Changing a nanobody against YfcL

The target is the YfcL protein from Aliiglaciecola, possibly just one domain of it: MSQQPLEHFIQQAETQLDQVVDSGTDDELFIASYLHGHFSLIASQALNSEKADVATLDALLTNNLNDAFAQNELEPEDQKKVMTLWQSLLDA

The starting nanobody, numbered sequentially along its chain like the target: EVQLVESGGGLVQPGGSLRLSCAASGYTVSSYFQGWYRQAPGKGREFVAAIPKSGITFYADSVKGRFTISRDNSKNTVYLQMNSLRAEDTAVYYCAAPERRGETRVYWGQGTQVTVSS

The predicted pose of the binder on its target:
């Protein structure tokens, strides 16, 4: 059985994001902080969804990040870095 | 050149409030992501709050409902209003801004000490 409860995934992801803030390069700190902000908002929403699982969190966060990217807050390379970091948390 | 100056820290009793300020020069706070971070003695640095260009604010779960990040574009200043302070909020608080023209650089202020103690 490879599934984990959503709450456990969220706790692990927040721990990993804080480790990047503490020990990462300046670039990694910026990317992790950006993702962490969006993640914290969406994690609460996912916990309250009808199907509260990691797949639902992923869909909600990806949509939220794409909407934020459309506001031109980040250059395309940084957008890729945010999505790459998110994927690494999903694969953990 | 970007400079960030934090102020407003101090000693406060549990349940008290403080407002931190981050006065920025060398860039416009409304154009970039701004963050507050903290580091308690013997611990790593952790995320507290952020206000991106859009103005939609984000918070770490540990401070949600107690802290509010905001900015005053006329003063080029970002604030962190901290209410219902607890002993575990004791830390040096830093504001940070990424400069994203060319290479990514994160500019940090010197930090301001917040101590929550009876």
């Amino acid at each position: 059985m490879s599934q984990q409860p959503l709450e456990h995934f969220i706790q692990q992801a927040e721990t990993q994001l804080d480790q990047v803030v503490d020990s990462g390069t300046d670039d990694e700190l910026f990317i992790a902080s950006y993702l962490h902000g969006h993640f914290s908002l969406i994690a609460s929403q996912a916990l309250n969804s009808e199907k509260a699982d990691v797949a639902t969190l992923d869909a909600l966060l990806t949509n939220n990040l794409n909407d934020a990217f459309a506001q031109n807050e980040l250059e395309p390379e940084d957008q890729k870095k945010v999505m790459t970091l998110w994927q690494s948390l999903l694969d953990a | 050149e970007v400079q960030l100056v934090e102020s407003g820290g101090g000693l406060v009793q549990p349940g008290g409030s403080l407002r931190l300020s981050c006065a920025a020069s060398g860039y416009t706070v409304s154009s970039y992501f701004q963050g507050w971070y903290r580091q308690a003695p013997g611990k790593g640095r952790e995320f507290v709050a952020a206000i991106p260009k859009s103005g939609i604010t984000f918070y770490a779960d540990s401070v949600k409902g107690r802290f509010t990040i905001s900015r005053d574009n006329s003063k080029n200043t970002v604030y962190l209003q901290m209410n219902s302070l607890r002993a575990e909020d004791t830390a040096v608080y830093y504001c940070a801004a990424p400069e994203r023209r060319g290479e990514t650089r994160v500019y940090w202020g010197q930090g301001t000490q917040v101590t929550v103690s009876s």

Structures and effects on binding alike are computational predictions, not measurements.

1. Threonine in place of Phe58, in the nanobody's CDR2, is predicted to weaken binding. The phenylalanine lies against Gly37, His38 and Leu41 on a target helix, and without it the nanobody cannot be placed reliably. Threonine is probably too short and polar to cover that patch.

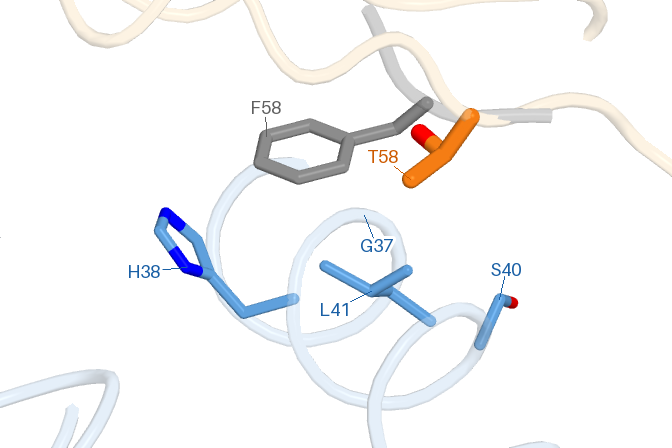
Threonine in place of Phe58 near the target's Gly37, His38 and Leu41, with the old side chain gray, the new one orange and target residues blue. In every panel, a dashed line is a polar contact in that particular model; a bond that most other predictions lack is treated as absent in the text.

2. Isoleucine in place of Ser54, also in CDR2, underperforms in silico. The serine's backbone hydrogen-bonds to Glu73 in a target loop, while the variant has no trustworthy binding position. Isoleucine has the same backbone, so its greasy bulk beside a charged residue may be the problem.

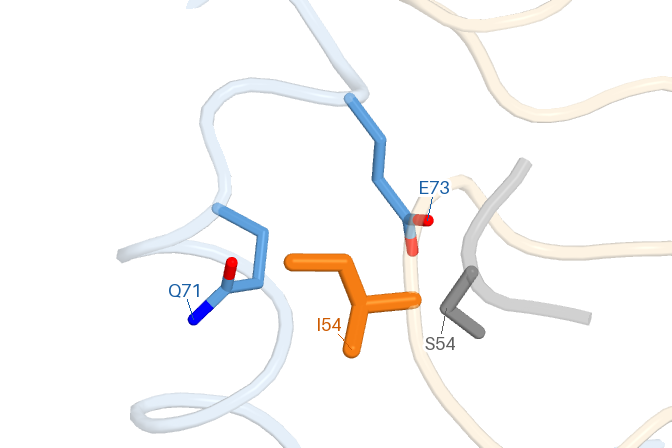
Isoleucine in place of Ser54, with the target's Gln71 and Glu73.

3. Isoleucine in place of Ser54, valine in place of Phe58 and serine in place of CDR3's Val106 are together expected to hurt. Val106 rests on the target's Asp26 and Phe30, so two hydrophobic contact residues shrink at once. The modelled complex is uncertain, and since Ile54 already fares poorly alone, the other changes cannot be judged.

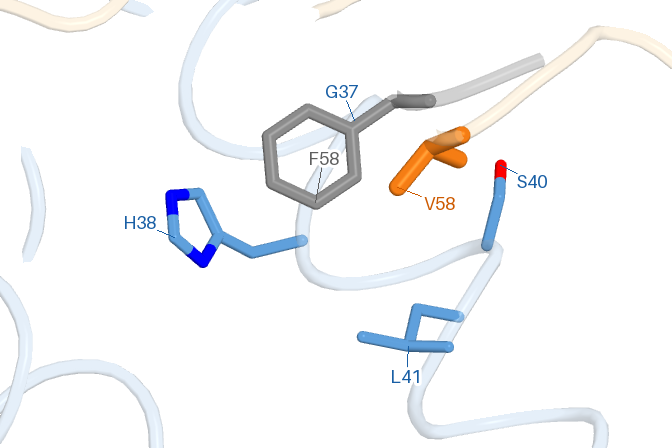
Valine in place of Phe58, with the target's Gly37, His38, Ser40 and Leu41.

4. A variant with asparagine in place of Lys53, arginine in place of Thr104 and tyrosine in place of Val106 is predicted to be damaging. CDR2's Lys53 meets the target's Glu73, and CDR3's Thr104 touches its Asp27. No dependable arrangement emerges. Larger side chains could crowd the CDR3 contact, but no single change can be blamed.

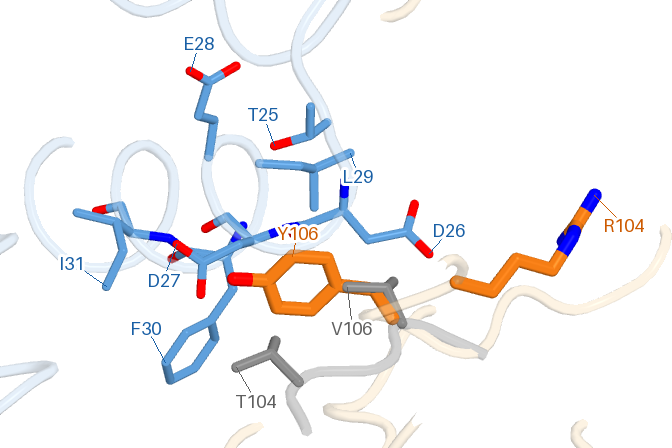
Tyrosine in place of Val106 and arginine in place of Thr104, overlaid on the earlier pose near the target's Asp26, Asp27 and Phe30.

5. Glycine in place of Pro52, arginine in place of Ser54 and tryptophan in place of Phe58 are jointly predicted to weaken binding. Pro52 only grazes the target's Glu73, but proline stiffens a loop and glycine loosens it. That, or the added bulk, might unsettle CDR2, though the structure is too uncertain to say.

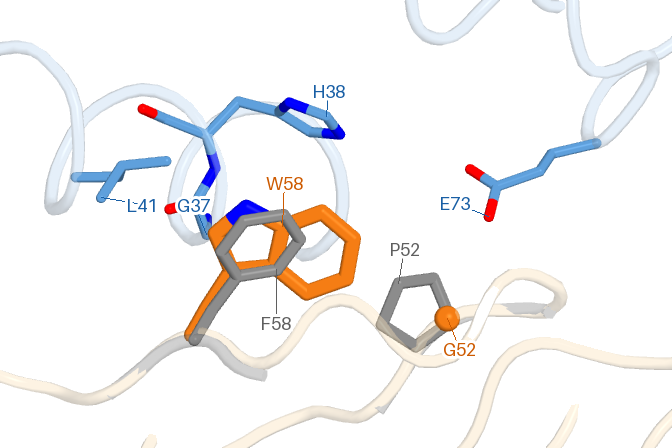
Tryptophan in place of Phe58 and glycine in place of Pro52, overlaid on the earlier pose near the target's Gly37, His38, Leu41 and Glu73.

6. Phenylalanine in place of Pro98, in CDR3, is predicted to strengthen binding greatly and gives the best design so far. Proline touches the target's Phe30, whereas the new ring reaches Leu29 too, plausibly covering more hydrophobic surface. Elsewhere, the nanobody's Phe47 and Tyr59 gain backbone hydrogen bonds to the target's Asp18 and Ser40 respectively, while its Lys53 loses the one to Glu73 and its Phe58 leaves Leu41.

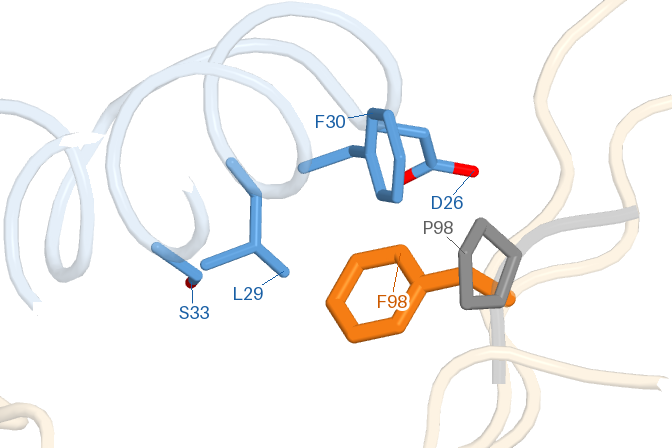
Phenylalanine in place of Pro98, with the target's Asp26, Leu29, Phe30 and Ser33.

7. Against this new baseline, asparagine in place of CDR1's Phe33 is expected to hurt. The ring spans the target's Phe30, Ser33 and Tyr34, but asparagine keeps only Phe30. A small amide seems a poor substitute on this largely aromatic surface.

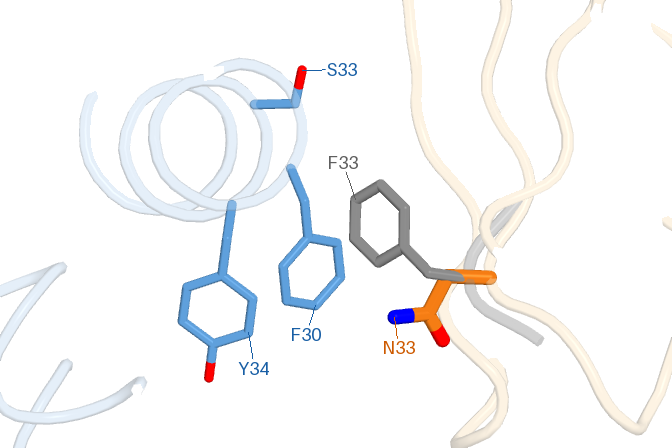
Asparagine in place of the nanobody's Phe33, with the target's Phe30, Ser33 and Tyr34.

8. Asparagine in place of Arg100, histidine in place of Thr104 and asparagine in place of Val106, all in CDR3, underperform in silico. Arg100 forms salt bridges with the target's Asp27 and Asp78 and leans on its Phe30. The new residues at 100, 104 and 106 hydrogen-bond to the target's Glu73 backbone, Asp78 and Asp26 respectively. These neutral bonds may not repay the lost charge pairing, although the changes are not separated here.

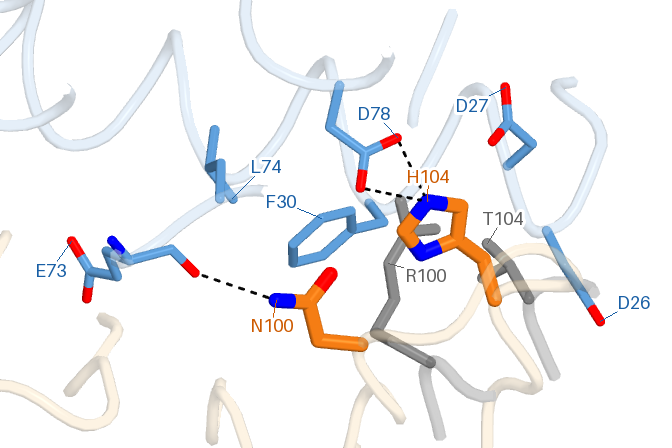
Histidine in place of Thr104 and asparagine in place of Arg100, with the target's Asp27, Phe30, Glu73 and Asp78.

9. Serine in place of Thr104 is predicted to be advantageous, and the variant becomes the best design so far. Threonine touches the target's Asp26 and Asp27 and hydrogen-bonds to the latter, while serine just brushes Asp27. The contacts do not explain the gain, though dropping a methyl group might let CDR3 settle more comfortably.

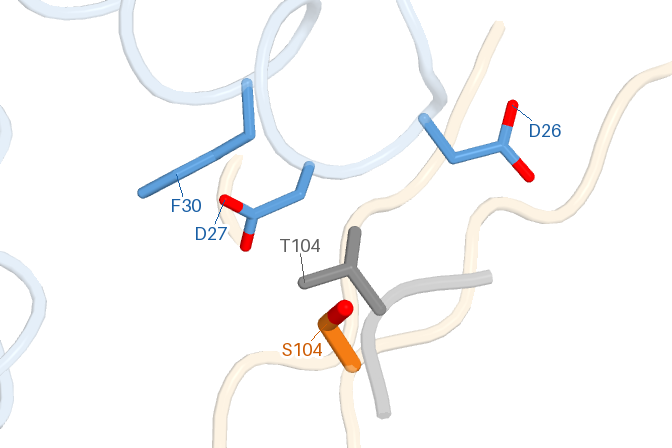
Serine in place of Thr104, with the target's Asp26, Asp27 and Phe30.

10. Isoleucine in place of Phe98 is predicted to be tolerated, with no clear gain, so phenylalanine stays. Isoleucine holds the target's Phe30 but not Leu29, and the nanobody's Ser104 gains a hydrogen bond to Asp27. A sizeable hydrophobic side chain appears sufficient here, even without a ring.

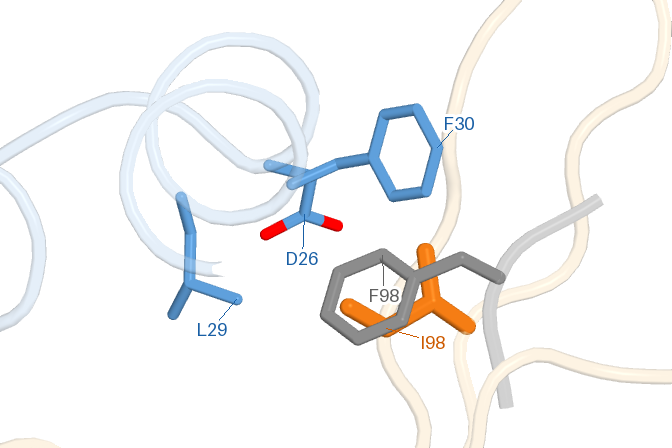
Isoleucine in place of Phe98, with the target's Asp26, Leu29 and Phe30.

11. Asparagine in place of CDR2's Tyr59 performs about the same in silico and is not kept. Both residues hydrogen-bond to the target's Ser40 through their backbone, which probably explains why the side chain matters little.

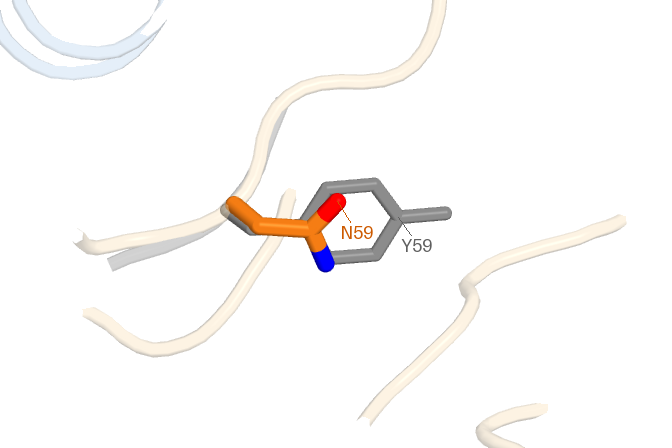
Asparagine in place of Tyr59, with no target residue near enough to draw.

12. Asparagine in place of Val106, this time alone, is predicted to weaken binding. It keeps valine's contact with the target's Asp26 and adds a hydrogen bond to that residue's backbone. The contacts leave the loss unexplained, but pulling an amide out of water may cost more than the bond returns.

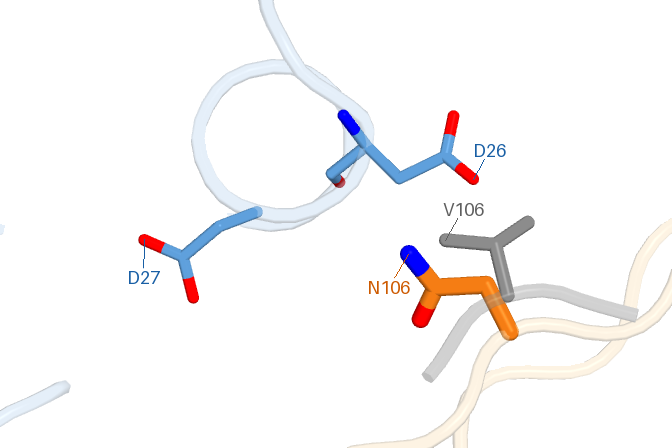
Asparagine in place of Val106, with the target's Asp26 and Asp27.

13. Alanine in place of Arg100 is expected to hurt. The salt bridges to the target's Asp27 and Asp78 vanish, along with the Phe30 contact. The nanobody's Arg105 moves in on Asp27 and Phe30 but apparently cannot compensate. A long, positive side chain seems to suit position 100, despite the target's nearby Lys81.

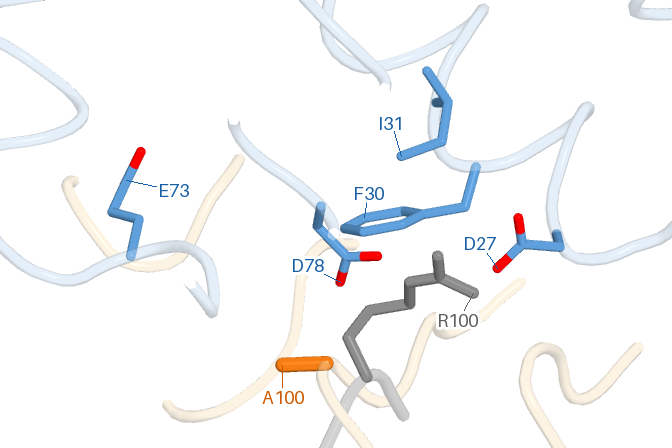
Alanine in place of Arg100, with the target's Asp27, Phe30 and Asp78.

14. Proline in place of Phe98, restoring the starting residue, is predicted to be severely damaging. With the ring gone from the target's Leu29 and Phe30, the nanobody has no credible placement. Proline likely offers too little hydrophobic reach, and it also constrains the backbone.

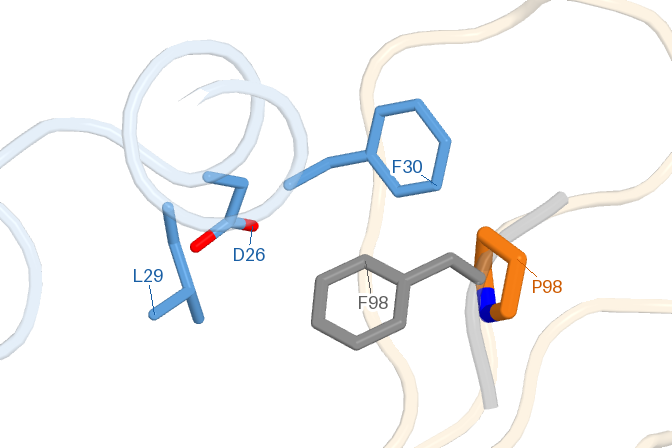
Proline in place of Phe98, overlaid on the earlier pose near the target's Asp26, Leu29 and Phe30.

15. Threonine in place of Ile56, leucine in place of Phe58 and lysine in place of Arg105 together outperform in silico, making this the best design so far. Leucine keeps the contacts with the target's Gly37 and His38, so a ring seems unnecessary. Position 56 in CDR2 stays clear of the target, and CDR3's Lys105 only skims its Asp26. The nanobody's Phe47 gains contact with Val21 and Gly37, and its Pro52 with Glu73, while Tyr59 loses its bond to Ser40. The credit cannot be divided among the changes.

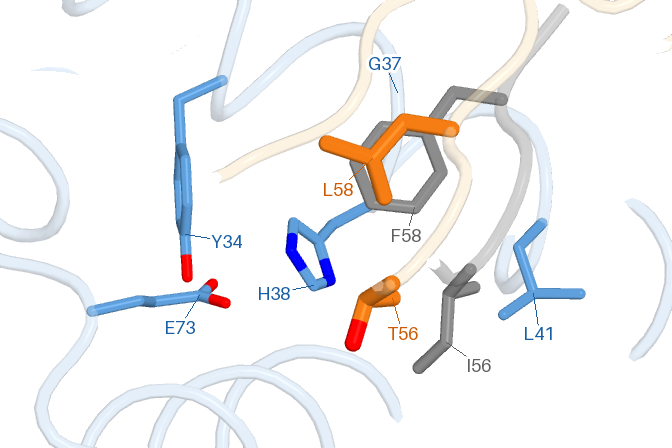
Leucine in place of Phe58 and threonine in place of Ile56, with the target's Tyr34, Gly37, His38 and Leu41.

16. In this updated design, proline in place of Phe98 is predicted to weaken binding sharply. Proline still touches the target's Phe30, but the nanobody shifts, and its Arg100 loses Asp27, Asp78 and Phe30. Position 98 may therefore also help hold the rest of CDR3 in register.

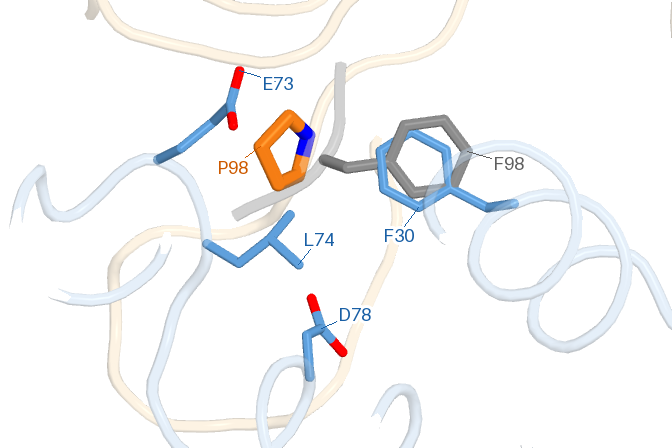
Proline in place of Phe98, with the old binder overlaid on the new pose near the target's Phe30, Glu73, Leu74 and Asp78.

17. Threonine in place of Ser104 underperforms in silico. It regains the contact with the target's Asp26 and the hydrogen bond to Asp27, yet serine is again preferred. Extra contacts do not guarantee a better prediction, and these leave the preference unexplained.

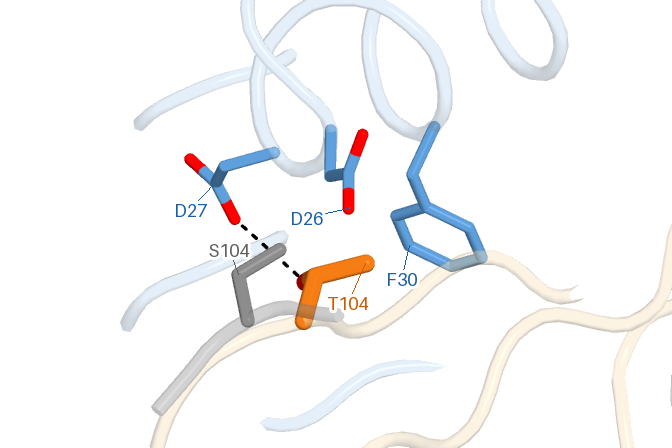
Threonine in place of Ser104, with the target's Asp26, Asp27 and Phe30.

18. Leucine in place of Phe33, tyrosine in place of Phe98 and asparagine in place of Arg101 are together expected to hurt. Leu33 and Tyr98 both keep the target's Phe30, but the first loses Ser33 and Tyr34 and the second Leu29. CDR3's Arg101 had formed a salt bridge with the target's Glu75, which asparagine cannot. The nanobody's Tyr32 reaches Leu74 and Glu75, apparently without offsetting these losses, any of which could contribute.

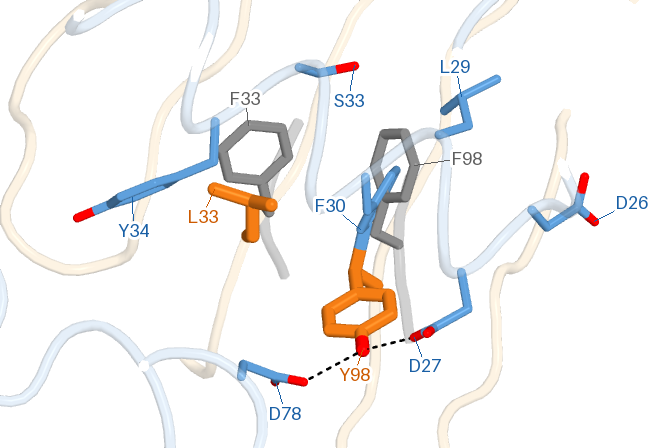
Tyrosine in place of Phe98 and leucine in place of Phe33, with the target's Leu29, Phe30, Ser33 and Tyr34.

The best design overall is variant 15, which carries Thr56, Leu58, Phe98, Ser104 and Lys105. Its interface is confidently modelled, and it is predicted to bind far better than the start.

Its sequence is: EVQLVESGGGLVQPGGSLRLSCAASGYTVSSYFQGWYRQAPGKGREFVAAIPKSGTTLYADSVKGRFTISRDNSKNTVYLQMNSLRAEDTAVYYCAAFERRGESKVYWGQGTQVTVSS

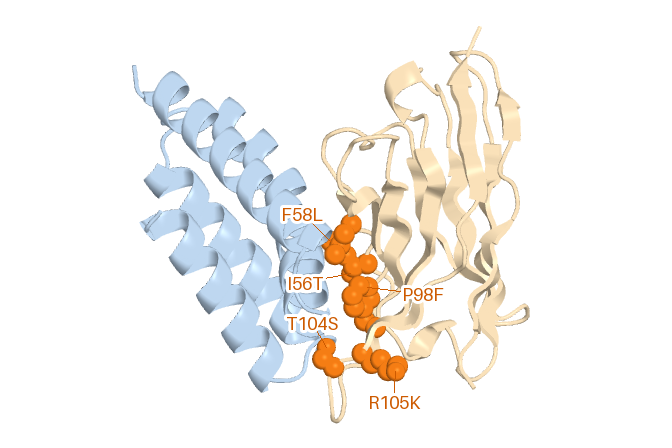
The final complex, with the target pale blue, the nanobody pale orange and side chains that differ from the start as orange spheres.

The predictions favor hydrophobic cover for the target's helical surface around Leu29, Phe30 and Tyr34. That means phenylalanine at nanobody position 33 and phenylalanine or isoleucine at 98. The target's Gly37 and His38 suit leucine or phenylalanine at position 58. Framework residues Tyr37, Arg45, Phe47, Lys64 and Trp108 extend the modelled interface from the target's Val21 to Ser44, though none was varied.

For the target's acidic residues, the predictions favor arginine at nanobody position 100, bridging Asp27 and Asp78. Arg101 pairs with Glu75 but was never changed alone. Small side chains fare best nearby: serine at 54 by Glu73, serine at 104 by Asp27 and valine at 106 by Asp26.

The predictions argue most strongly against proline at 98. They also disfavor removing the arginine at 100, isoleucine at 54, threonine at 104, and short polar residues at 33, 58 or 106, even where a new hydrogen bond appears.